Biochemist: The target is a DUF4412 domain-containing protein from Flavobacterium, possibly just one domain of it.

Target sequence: MPQINKPKKIMKKIYLLLCLISFTMQAKYYEAVLTFENGTVKKGFAELVEINSSKVKFRLTEKGDTEKILSEELKKVEYVDKDGNKYQAERLFVLQDKGEKGVKKSSDKSWLYVIYANGIKLTVDALQSTFRYNAVNGTSTGSGGGTMLYMGKEKEDGVYFVYMLSAMMSVNVGMDKAVRNISSLQFKDCPAFLEAVNAENFKKNTLANRIIELYEKSNCNKKEVVKAKPQETKVKAKTKAKTKAKKK

Starting minibinder sequence: MSKEQAKLAFYFANIVQRGAEKKLTEEQIKIYQSSLINNMPDEIKDKITEEEIEKAGEIAKKKVKDPKYKKLLDKYEKDPDKEDEIIKYFFG

Here is the predicted structure of the unmutated complex.
Amino acid sequence: MPQINKPKKIMKKIYLLLCLISFTMQAKYYEAVLTFENGTVKKGFAELVEINSSKVKFRLTEKGDTEKILSEELKKVEYVDKDGNKYQAERLFVLQDKGEKGVKKSSDKSWLYVIYANGIKLTVDALQSTFRYNAVNGTSTGSGGGTMLYMGKEKEDGVYFVYMLSAMMSVNVGMDKAVRNISSLQFKDCPAFLEAVNAENFKKNTLANRIIELYEKSNCNKKEVVKAKPQETKVKAKTKAKTKAKKK
Amino acid sequence: MSKEQAKLAFYFANIVQRGAEKKLTEEQIKIYQSSLINNMPDEIKDKITEEEIEKAGEIAKKKVKDPKYKKLLDKYEKDPDKEDEIIKYFFG
Repeated sequence: MPQINKPKKIMKKIYLLLCLISFTMQAKYYEAVLTFENGTVKKGFAELVEINSSKVKFRLTEKGDTEKILSEELKKVEYVDKDGNKYQAERLFVLQDKGEKGVKKSSDKSWLYVIYANGIKLTVDALQSTFRYNAVNGTSTGSGGGTMLYMGKEKEDGVYFVYMLSAMMSVNVGMDKAVRNISSLQFKDCPAFLEAVNAENFKKNTLANRIIELYEKSNCNKKEVVKAKPQETKVKAKTKAKTKAKKK
Repeated sequence: MSKEQAKLAFYFANIVQRGAEKKLTEEQIKIYQSSLINNMPDEIKDKITEEEIEKAGEIAKKKVKDPKYKKLLDKYEKDPDKEDEIIKYFFG
């Protein structure tokens, strides 16, 4: 029987080379706008940043040369995918309340994805394939990892860790208390929000949405609302009740 | 090991495992673990000493090196009813 294996050995090497080429061509660059700490802007294409990325892989054109831009020089990256969905990552400190010792900043800023920013800022540690739910869904789905949810003030460069959203964290243990504590640290100027948060029983699958809803209902993102005393409302209510009773 | 210490070790291990997947630093993992401790209900928190918390963290680091640990977490990620089985299997 003839020896045919030698030609197939060459074909194996060609297959291996083709597989390597296919693997390297799966890198994904998104249309992106990079905002630097100094306020300058660079438009092009970038890979999605990860929480601890020290550099951002950037291209002026989609298939052009790759430039590595230091994360420490950047304030944020804004992405647009092919479907027109927008994503935003910001350079943020992670804060810890140390009680009497004050607030500790993380040693470095992290890349965190903003899912909501309007007076309050909610961020997550990573985008997942289902993360197109954005601000509407606070649950993690994907490669078995949880979503790390953070909360801060919109105009500040620091956020507090709220909760890891994973089914294998015991049934919301400490979730309500975490939201209450973090909210009380940052939103003392918004008692309506704190009252609503203190009364709520949060669920993991709607956590971020519910926080957003309670904050929006508080009207604290509209600062001019909190100027008048409600004393006249009480007097008018009492007067109306007495008038009603007399007519009966 | 007490039931509360075993649960804590499991929660720490979950944070360590998910942190490794996300390439978190040790500082970042400690922030998440500290948040868990600070926000536990007082009745659970009062049952666990500082030394037991520290030991739970070390147990968690060892257990996440077992390849079966990640496999079971991923298998049951959406089934909270399996939490106690995994705790008993690895930490009981």

Structural biologist: Every structure and binding outcome here comes from computational prediction, not from measurement.

Biochemist: The first round puts Tyr11Asp + Lys78Arg into the binder. Is predicted binding diminished?

Structural biologist: No, it is essentially undiminished. In the first helix, Asp11 keeps the tyrosine's contact with target Met169 and adds a hydrogen bond to the backbone of target Ser170, which may offset losing the ring. Neither residue at binder position 78 holds a steady contact. The starting design remains the parent, our best so far.

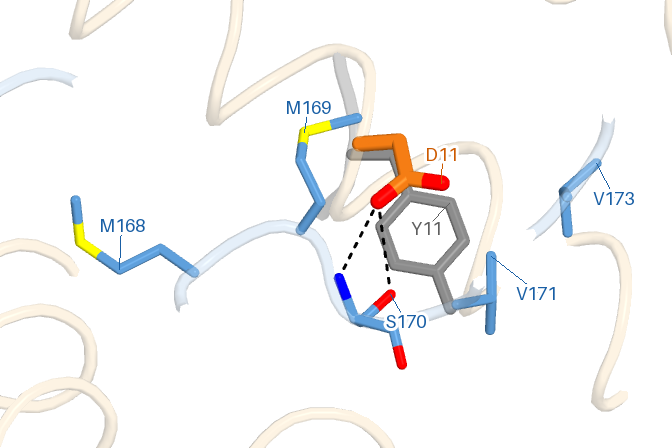
Tyr11Asp near target Met169 and Ser170, with the old side chain gray, the new one orange and target residues blue. In every panel, a dashed line is a polar contact in that particular model; the description keeps to bonds found in a majority of the models.

Biochemist: Compared with the parent, does Ile31Leu + Glu83Ile improve binding?

Structural biologist: No, predicted binding declines. In the second helix, Ile31 lies against target Val94 and Gln96, while leucine, branched differently, keeps only Val94. In the sixth helix, Ile83 cannot make the glutamate's hydrogen bond to the backbone of target Ser170. Either loss could matter.

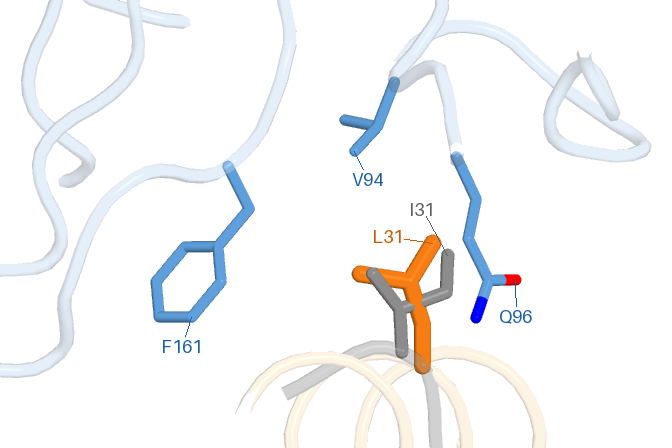
Ile31Leu beside target Val94, Gln96 and Phe161.

Biochemist: Would Arg18Ser + Ser34Lys outcompete the parent?

Structural biologist: Plausibly not; the predictions are evenly matched, so the parent stays. Binder Arg18 reaches from the first helix to target Gly144, Gly145 and Met164, and serine keeps only Gly145. Binder Ser34 grazes target Gln96, whereas lysine puts a like charge near target Lys98. A new contact between binder Asn14 and target Met169 may compensate.

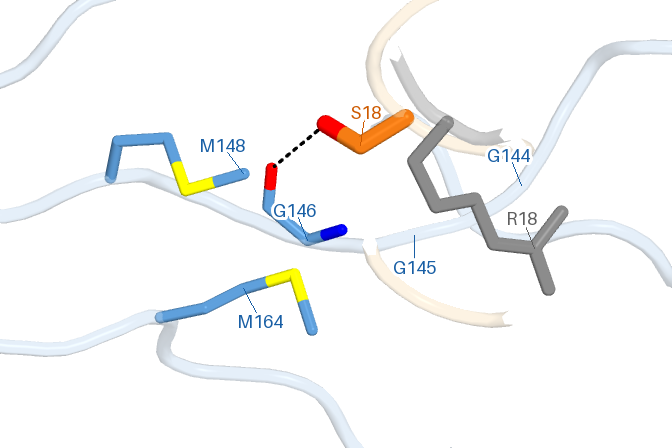
Arg18Ser with target Gly144, Gly145 and Met164.

Biochemist: How does predicted affinity change with Leu73Glu + Glu83Pro?

Structural biologist: It holds steady, and the parent is unchanged. Binder position 73, in the fifth helix, loses target Met168, and Pro83 gives up the hydrogen bond to target Ser170. Both contacts look dispensable, which points toward Ile31Leu as the earlier problem without proving it.

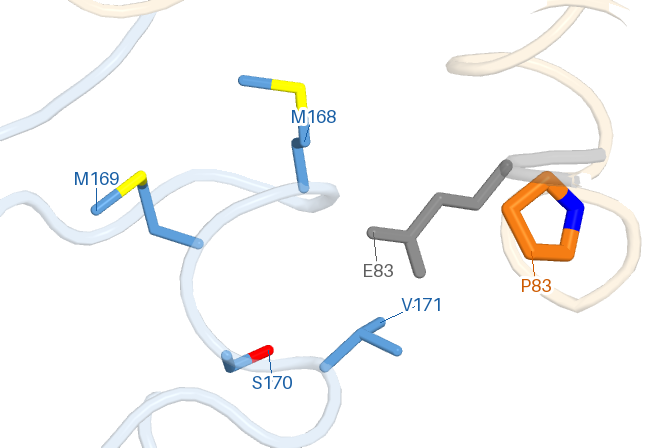
Glu83Pro near target Met168, Met169 and Ser170.

Biochemist: Is Tyr32Leu + Glu77Leu a stronger or a weaker candidate?

Structural biologist: Stronger, by prediction, and it becomes the parent. In the second helix, Tyr32 sits against target Met148, Tyr150 and Phe161 and hydrogen-bonds to Tyr150. Leucine keeps Met148 and Phe161, and binder Leu24 now reaches Met148 too. A smaller hydrophobic side chain may settle better on this greasy patch. But binder position 77 also changes, trading target Gly144 for a faint touch on Met168, so neither swap gets sole credit.

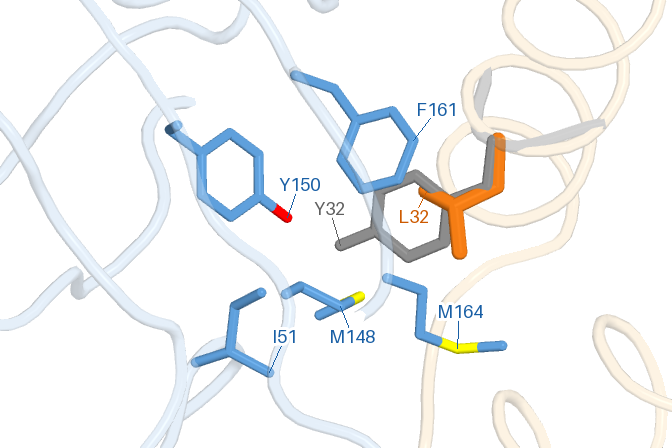
Tyr32Leu against target Met148, Tyr150 and Phe161.

Biochemist: True or false: relative to this new parent, Leu32Val + Glu83Arg favors binding.

Structural biologist: False; predicted binding is about the same, so the parent stays. Val32 keeps target Phe161 and exchanges Met148 for Met164, suggesting the patch accepts another compact hydrophobic residue. Arg83 loses the hydrogen bond to target Ser170 and only brushes Val171.

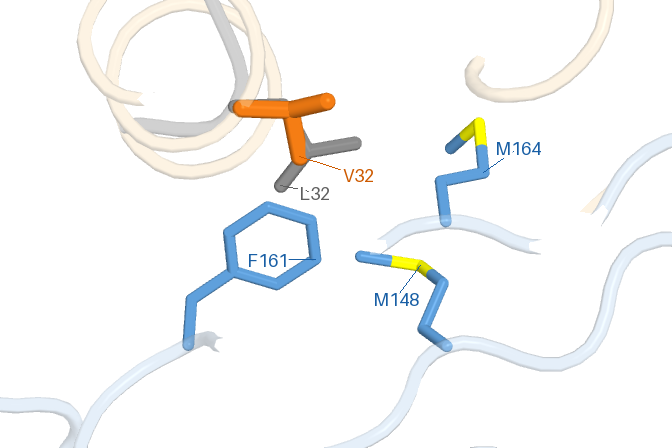
Leu32Val with target Met148, Phe161 and Met164.

Biochemist: Does Tyr11Val + Pro80Thr diminish binding?

Structural biologist: Yes, the predicted loss is large. In this parent, Tyr11 rests on target Val173, while valine meets Val171 instead. Binder Pro80, in the sixth helix, rests on target Ser170, while threonine scarcely reaches Ala167. Losing proline's rigidity may hurt, but these small contact changes don't explain so big a drop.

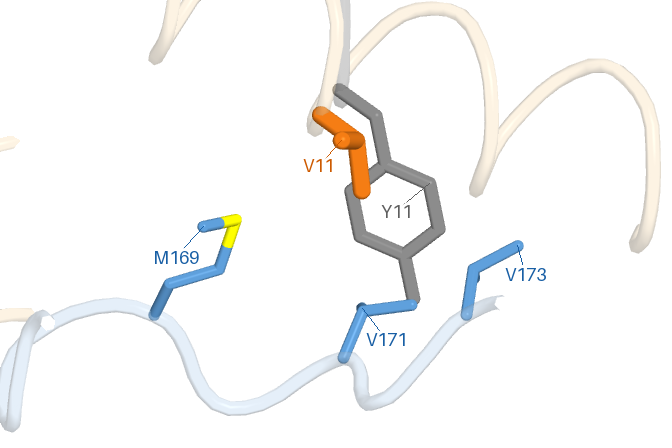
Tyr11Val near target Val171 and Val173.

Biochemist: Does Lys23Tyr + Pro80Gln improve on the parent?

Structural biologist: No, predicted binding declines sharply. Lys23, in the loop after the binder's first helix, forms a salt bridge with target Glu50. Tyrosine gives that up, contacting target Ile51 and hydrogen-bonding to Asp125. The binder shifts, and its Lys22 loses a salt bridge to that same Asp125, along with target Gly146 and Met148. Gln80 makes no lasting contact. The tyrosine may be displacing a useful neighbor.

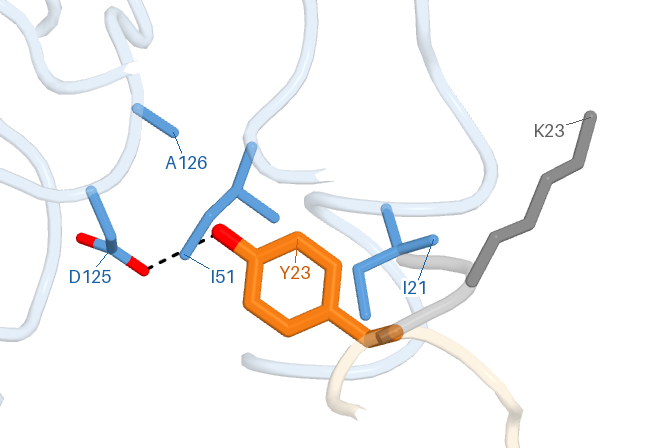
Lys23Tyr near target Ile51 and Asp125, with the old binder laid onto the new pose.

Biochemist: Would Glu27Ile + Asn39Ser outcompete the parent?

Structural biologist: No, it is predicted to lose badly. These sit at opposite ends of the binder's second helix. Glu27 touches target Ser106 and hydrogen-bonds to Ser107, and isoleucine does neither. Asn39 lies against target Gly174, Lys177 and Ala178 and hydrogen-bonds to Asn181, while the shorter serine keeps only Gly174. The helix probably loses its hold at both ends.

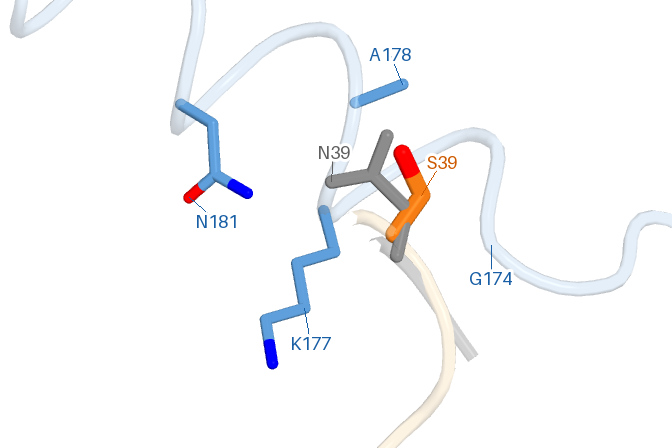
Asn39Ser with target Gly174, Lys177, Ala178 and Asn181.

Biochemist: Describe the change in predicted affinity with Thr25Ser + Leu32Tyr.

Structural biologist: It falls steeply. Binder loop position 25 just skims target Asn52 with either residue. Tyr32 regains its contact and hydrogen bond with target Tyr150, so an added hydrogen bond is no guarantee. This fits a preference for a smaller residue at 32, though Ser25 could be altering the loop, and the contacts don't account for the size of the fall.

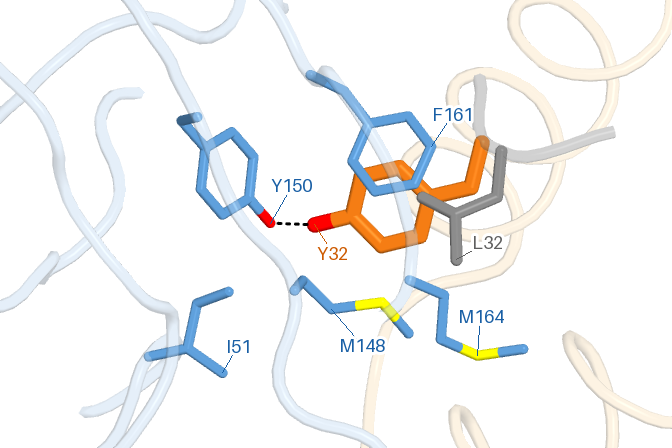
Leu32Tyr beside target Met148, Tyr150 and Phe161.

Biochemist: Is Glu27Gln + Gln28Tyr a stronger or a weaker candidate?

Structural biologist: Much weaker, the prediction suggests. Gln27 loses the hydrogen bonding to target Ser107 and only grazes that loop. Binder Gln28 hydrogen-bonds to target Asn52 and Ser110, whereas tyrosine leans on Val94 and bonds to Tyr150. The binder shifts, and its Lys22 loses the backbone of target Gly146. The original polar pair may hold the helix in register.

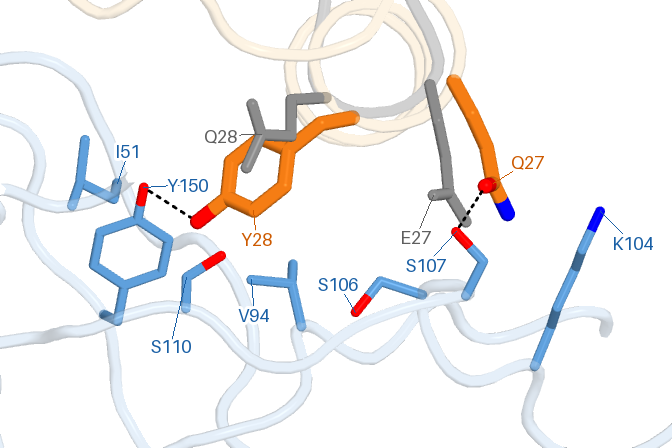
Glu27Gln + Gln28Tyr among target Val94, Ser107, Ser110 and Tyr150.

Biochemist: True or false: Tyr11Ala + Lys22Glu favors binding.

Structural biologist: False; it is predicted to disfavor binding. Ala11 loses target Val173. Lys22, ending the binder's first helix, pairs with target Asp125, hydrogen-bonds to the Gly146 backbone and touches Met148. Glutamate replaces all that with a negative charge beside Asp125, and the binder moves. Repulsion is a likely contributor.

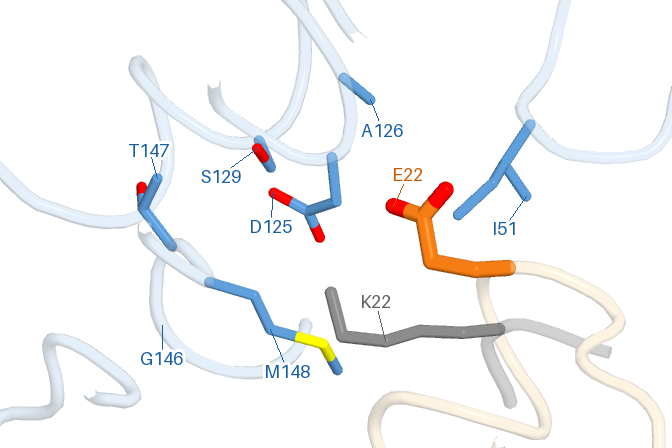
Lys22Glu near target Asp125, Gly146 and Met148.

Biochemist: Is binding diminished with Arg18Glu + Lys22Arg?

Structural biologist: Yes, in the prediction it is. Arg22 preserves the lysine's contacts, salt bridge included. Glu18 keeps target Met164, loses Gly145, and gains Met168 and a hydrogen bond to Ser166. The contacts offer no clear explanation, although an acid between methionines may be costly to bury.

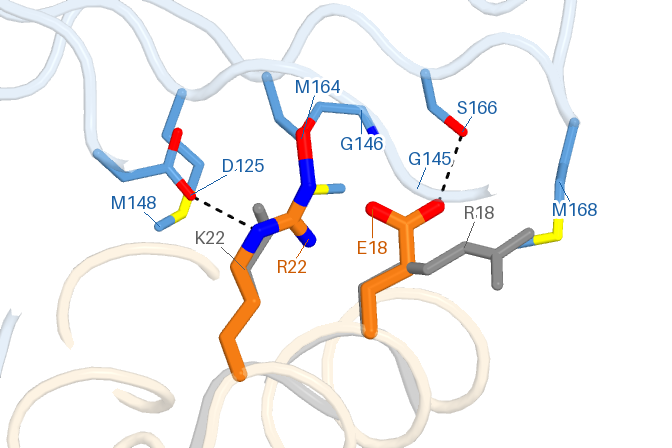
Arg18Glu + Lys22Arg with target Asp125, Gly146, Met164 and Ser166.

Biochemist: Does Arg18Leu + Lys22Gln bind better than the parent?

Structural biologist: No, predicted binding declines. Leu18 spreads over target Gly146, Thr147, Met148 and Met164. Gln22 still touches target Asp125 and hydrogen-bonds to Ser129, but has neither the salt bridge nor the bond to Gly146. Those losses may outweigh the extra packing.

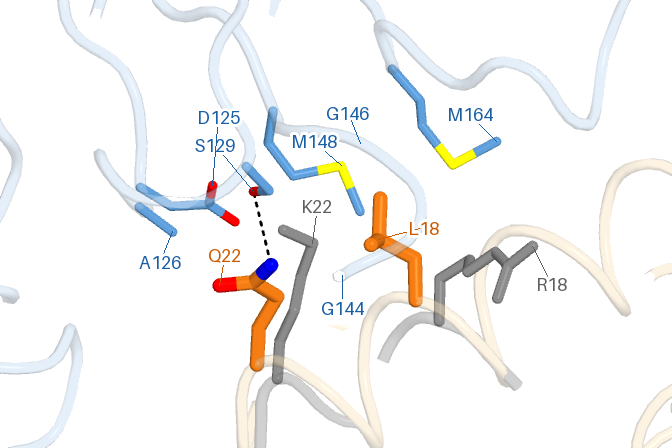
Arg18Leu + Lys22Gln near target Asp125, Ser129, Met148 and Met164.

Biochemist: Would Tyr11Ile + Glu27Arg outcompete the parent?

Structural biologist: No, it is expected to lose by a wide margin. Ile11 keeps target Val173 and adds Val171. Arg27 abandons target Ser106 and Ser107 and brings positive charge near Lys104. I suspect the charge reversal more, though it isn't isolated.

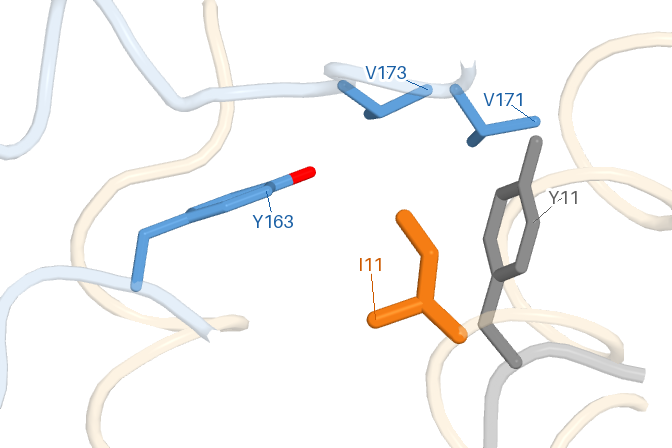
Tyr11Ile beside target Val171 and Val173.

Biochemist: What happens to predicted affinity with Arg18Asn + Lys22Ser?

Structural biologist: It falls. Asn18 keeps target Met164 and hydrogen-bonds to Ser166 and the Gly146 backbone. Ser22 hydrogen-bonds to target Asp125 but no longer reaches Gly146 or Met148. Short, neutral side chains seem not to replace the lysine's reach and charge.

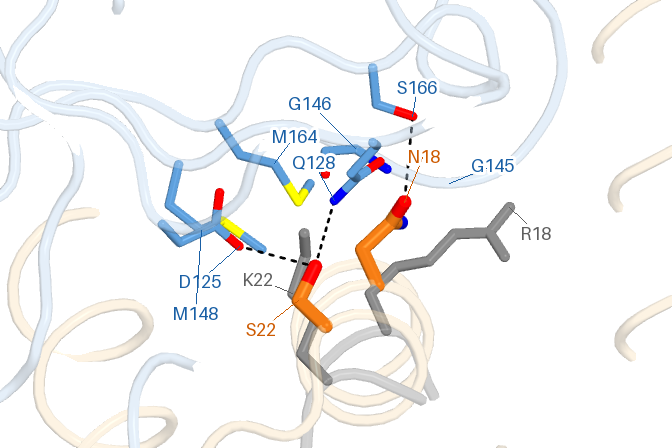
Arg18Asn + Lys22Ser with target Asp125, Gly146, Met164 and Ser166.

Biochemist: Is Lys23Leu + Leu32Lys a stronger or a weaker candidate?

Structural biologist: Far weaker by prediction, with no reliable placement on the target, so I can't describe new contacts. Leu23 cannot form the salt bridge to target Glu50, and Lys32 puts a charge where leucine meets target Met148 and Phe161. Either could be disruptive.

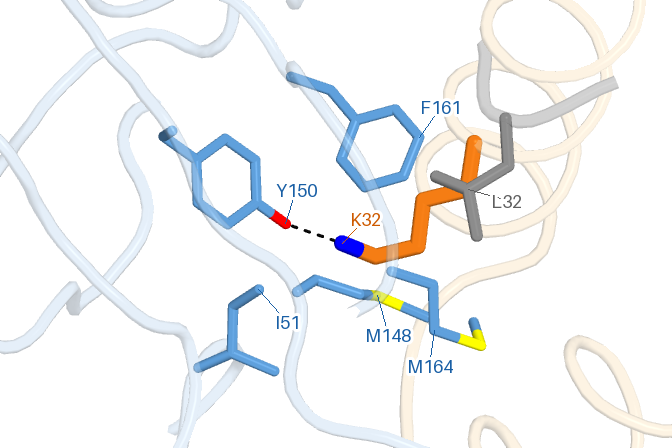
Leu32Lys with target Met148, Tyr150 and Phe161.

Biochemist: True or false: Arg18Tyr + Leu24Gln favors binding.

Structural biologist: True, as predicted, and it becomes the parent. Tyr18 keeps target Gly145 and Met164 and adds Gly146; a flat ring can lie close to glycine backbone. In the binder's loop, Gln24 keeps target Ile51 and exchanges Met148 for hydrogen bonds to Asp125 and Tyr150, plausibly suiting the polar rim of the hydrophobic patch. Binder Tyr11 also moves from target Val173 to Tyr163 and Met164, bonding to the latter's backbone. The swaps share the credit.

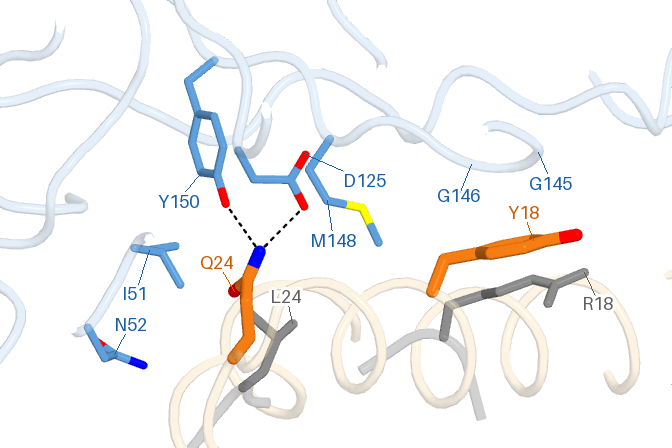
Arg18Tyr + Leu24Gln among target Asp125, Gly145, Gly146 and Tyr150.

Biochemist: Which design is best overall?

Structural biologist: That one, carrying Arg18Tyr + Leu24Gln + Tyr32Leu + Glu77Leu. It is predicted to bind far better than the start, with a confidently modelled interface.

Final sequence: MSKEQAKLAFYFANIVQYGAEKKQTEEQIKILQSSLINNMPDEIKDKITEEEIEKAGEIAKKKVKDPKYKKLLDKYLKDPDKEDEIIKYFFG

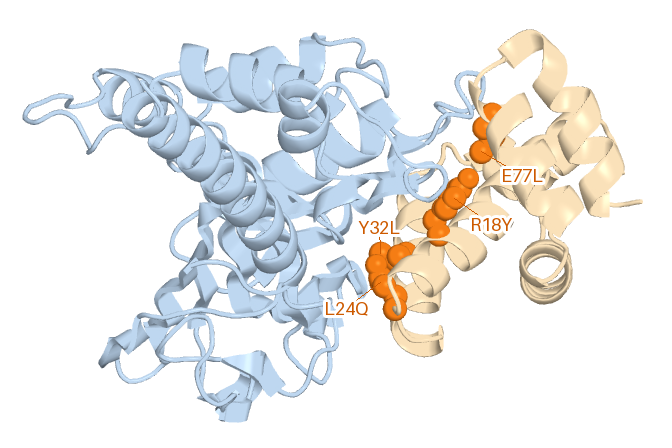
The final complex, target pale blue and binder pale orange, with side chains that differ from the start as orange spheres.

Biochemist: So what does this target want from a binder?

Structural biologist: The predictions favor a hydrophobic center with polar edges, supplied mainly by the binder's first two helices and their connecting loop. At binder position 32 they favor leucine or valine against target Phe161, with Ile15 nearby on target Met148 and Met164. They favor tyrosine at binder 18 over target Gly145 and Gly146, and glutamine at 24 bonding to target Asp125 and Tyr150. Binder Tyr11, Ile31 and Leu77 add packing, while positions 73 and 83 look tolerant.

Around the edges, they favor keeping binder Lys22 by target Asp125 and Gly146, Lys23 by target Glu50, Gln28 by target Asn52 and Ser110, and Asn39 by target Asn181. Every variant replacing binder Glu27 or Pro80 also does far worse, although neither has a steady contact in the final model.

They disfavor an acid at binder 22, a base at 27, lysine or tyrosine at 32, and tyrosine at 23 or 28. Since all swaps come in pairs, each single-position preference remains an inference.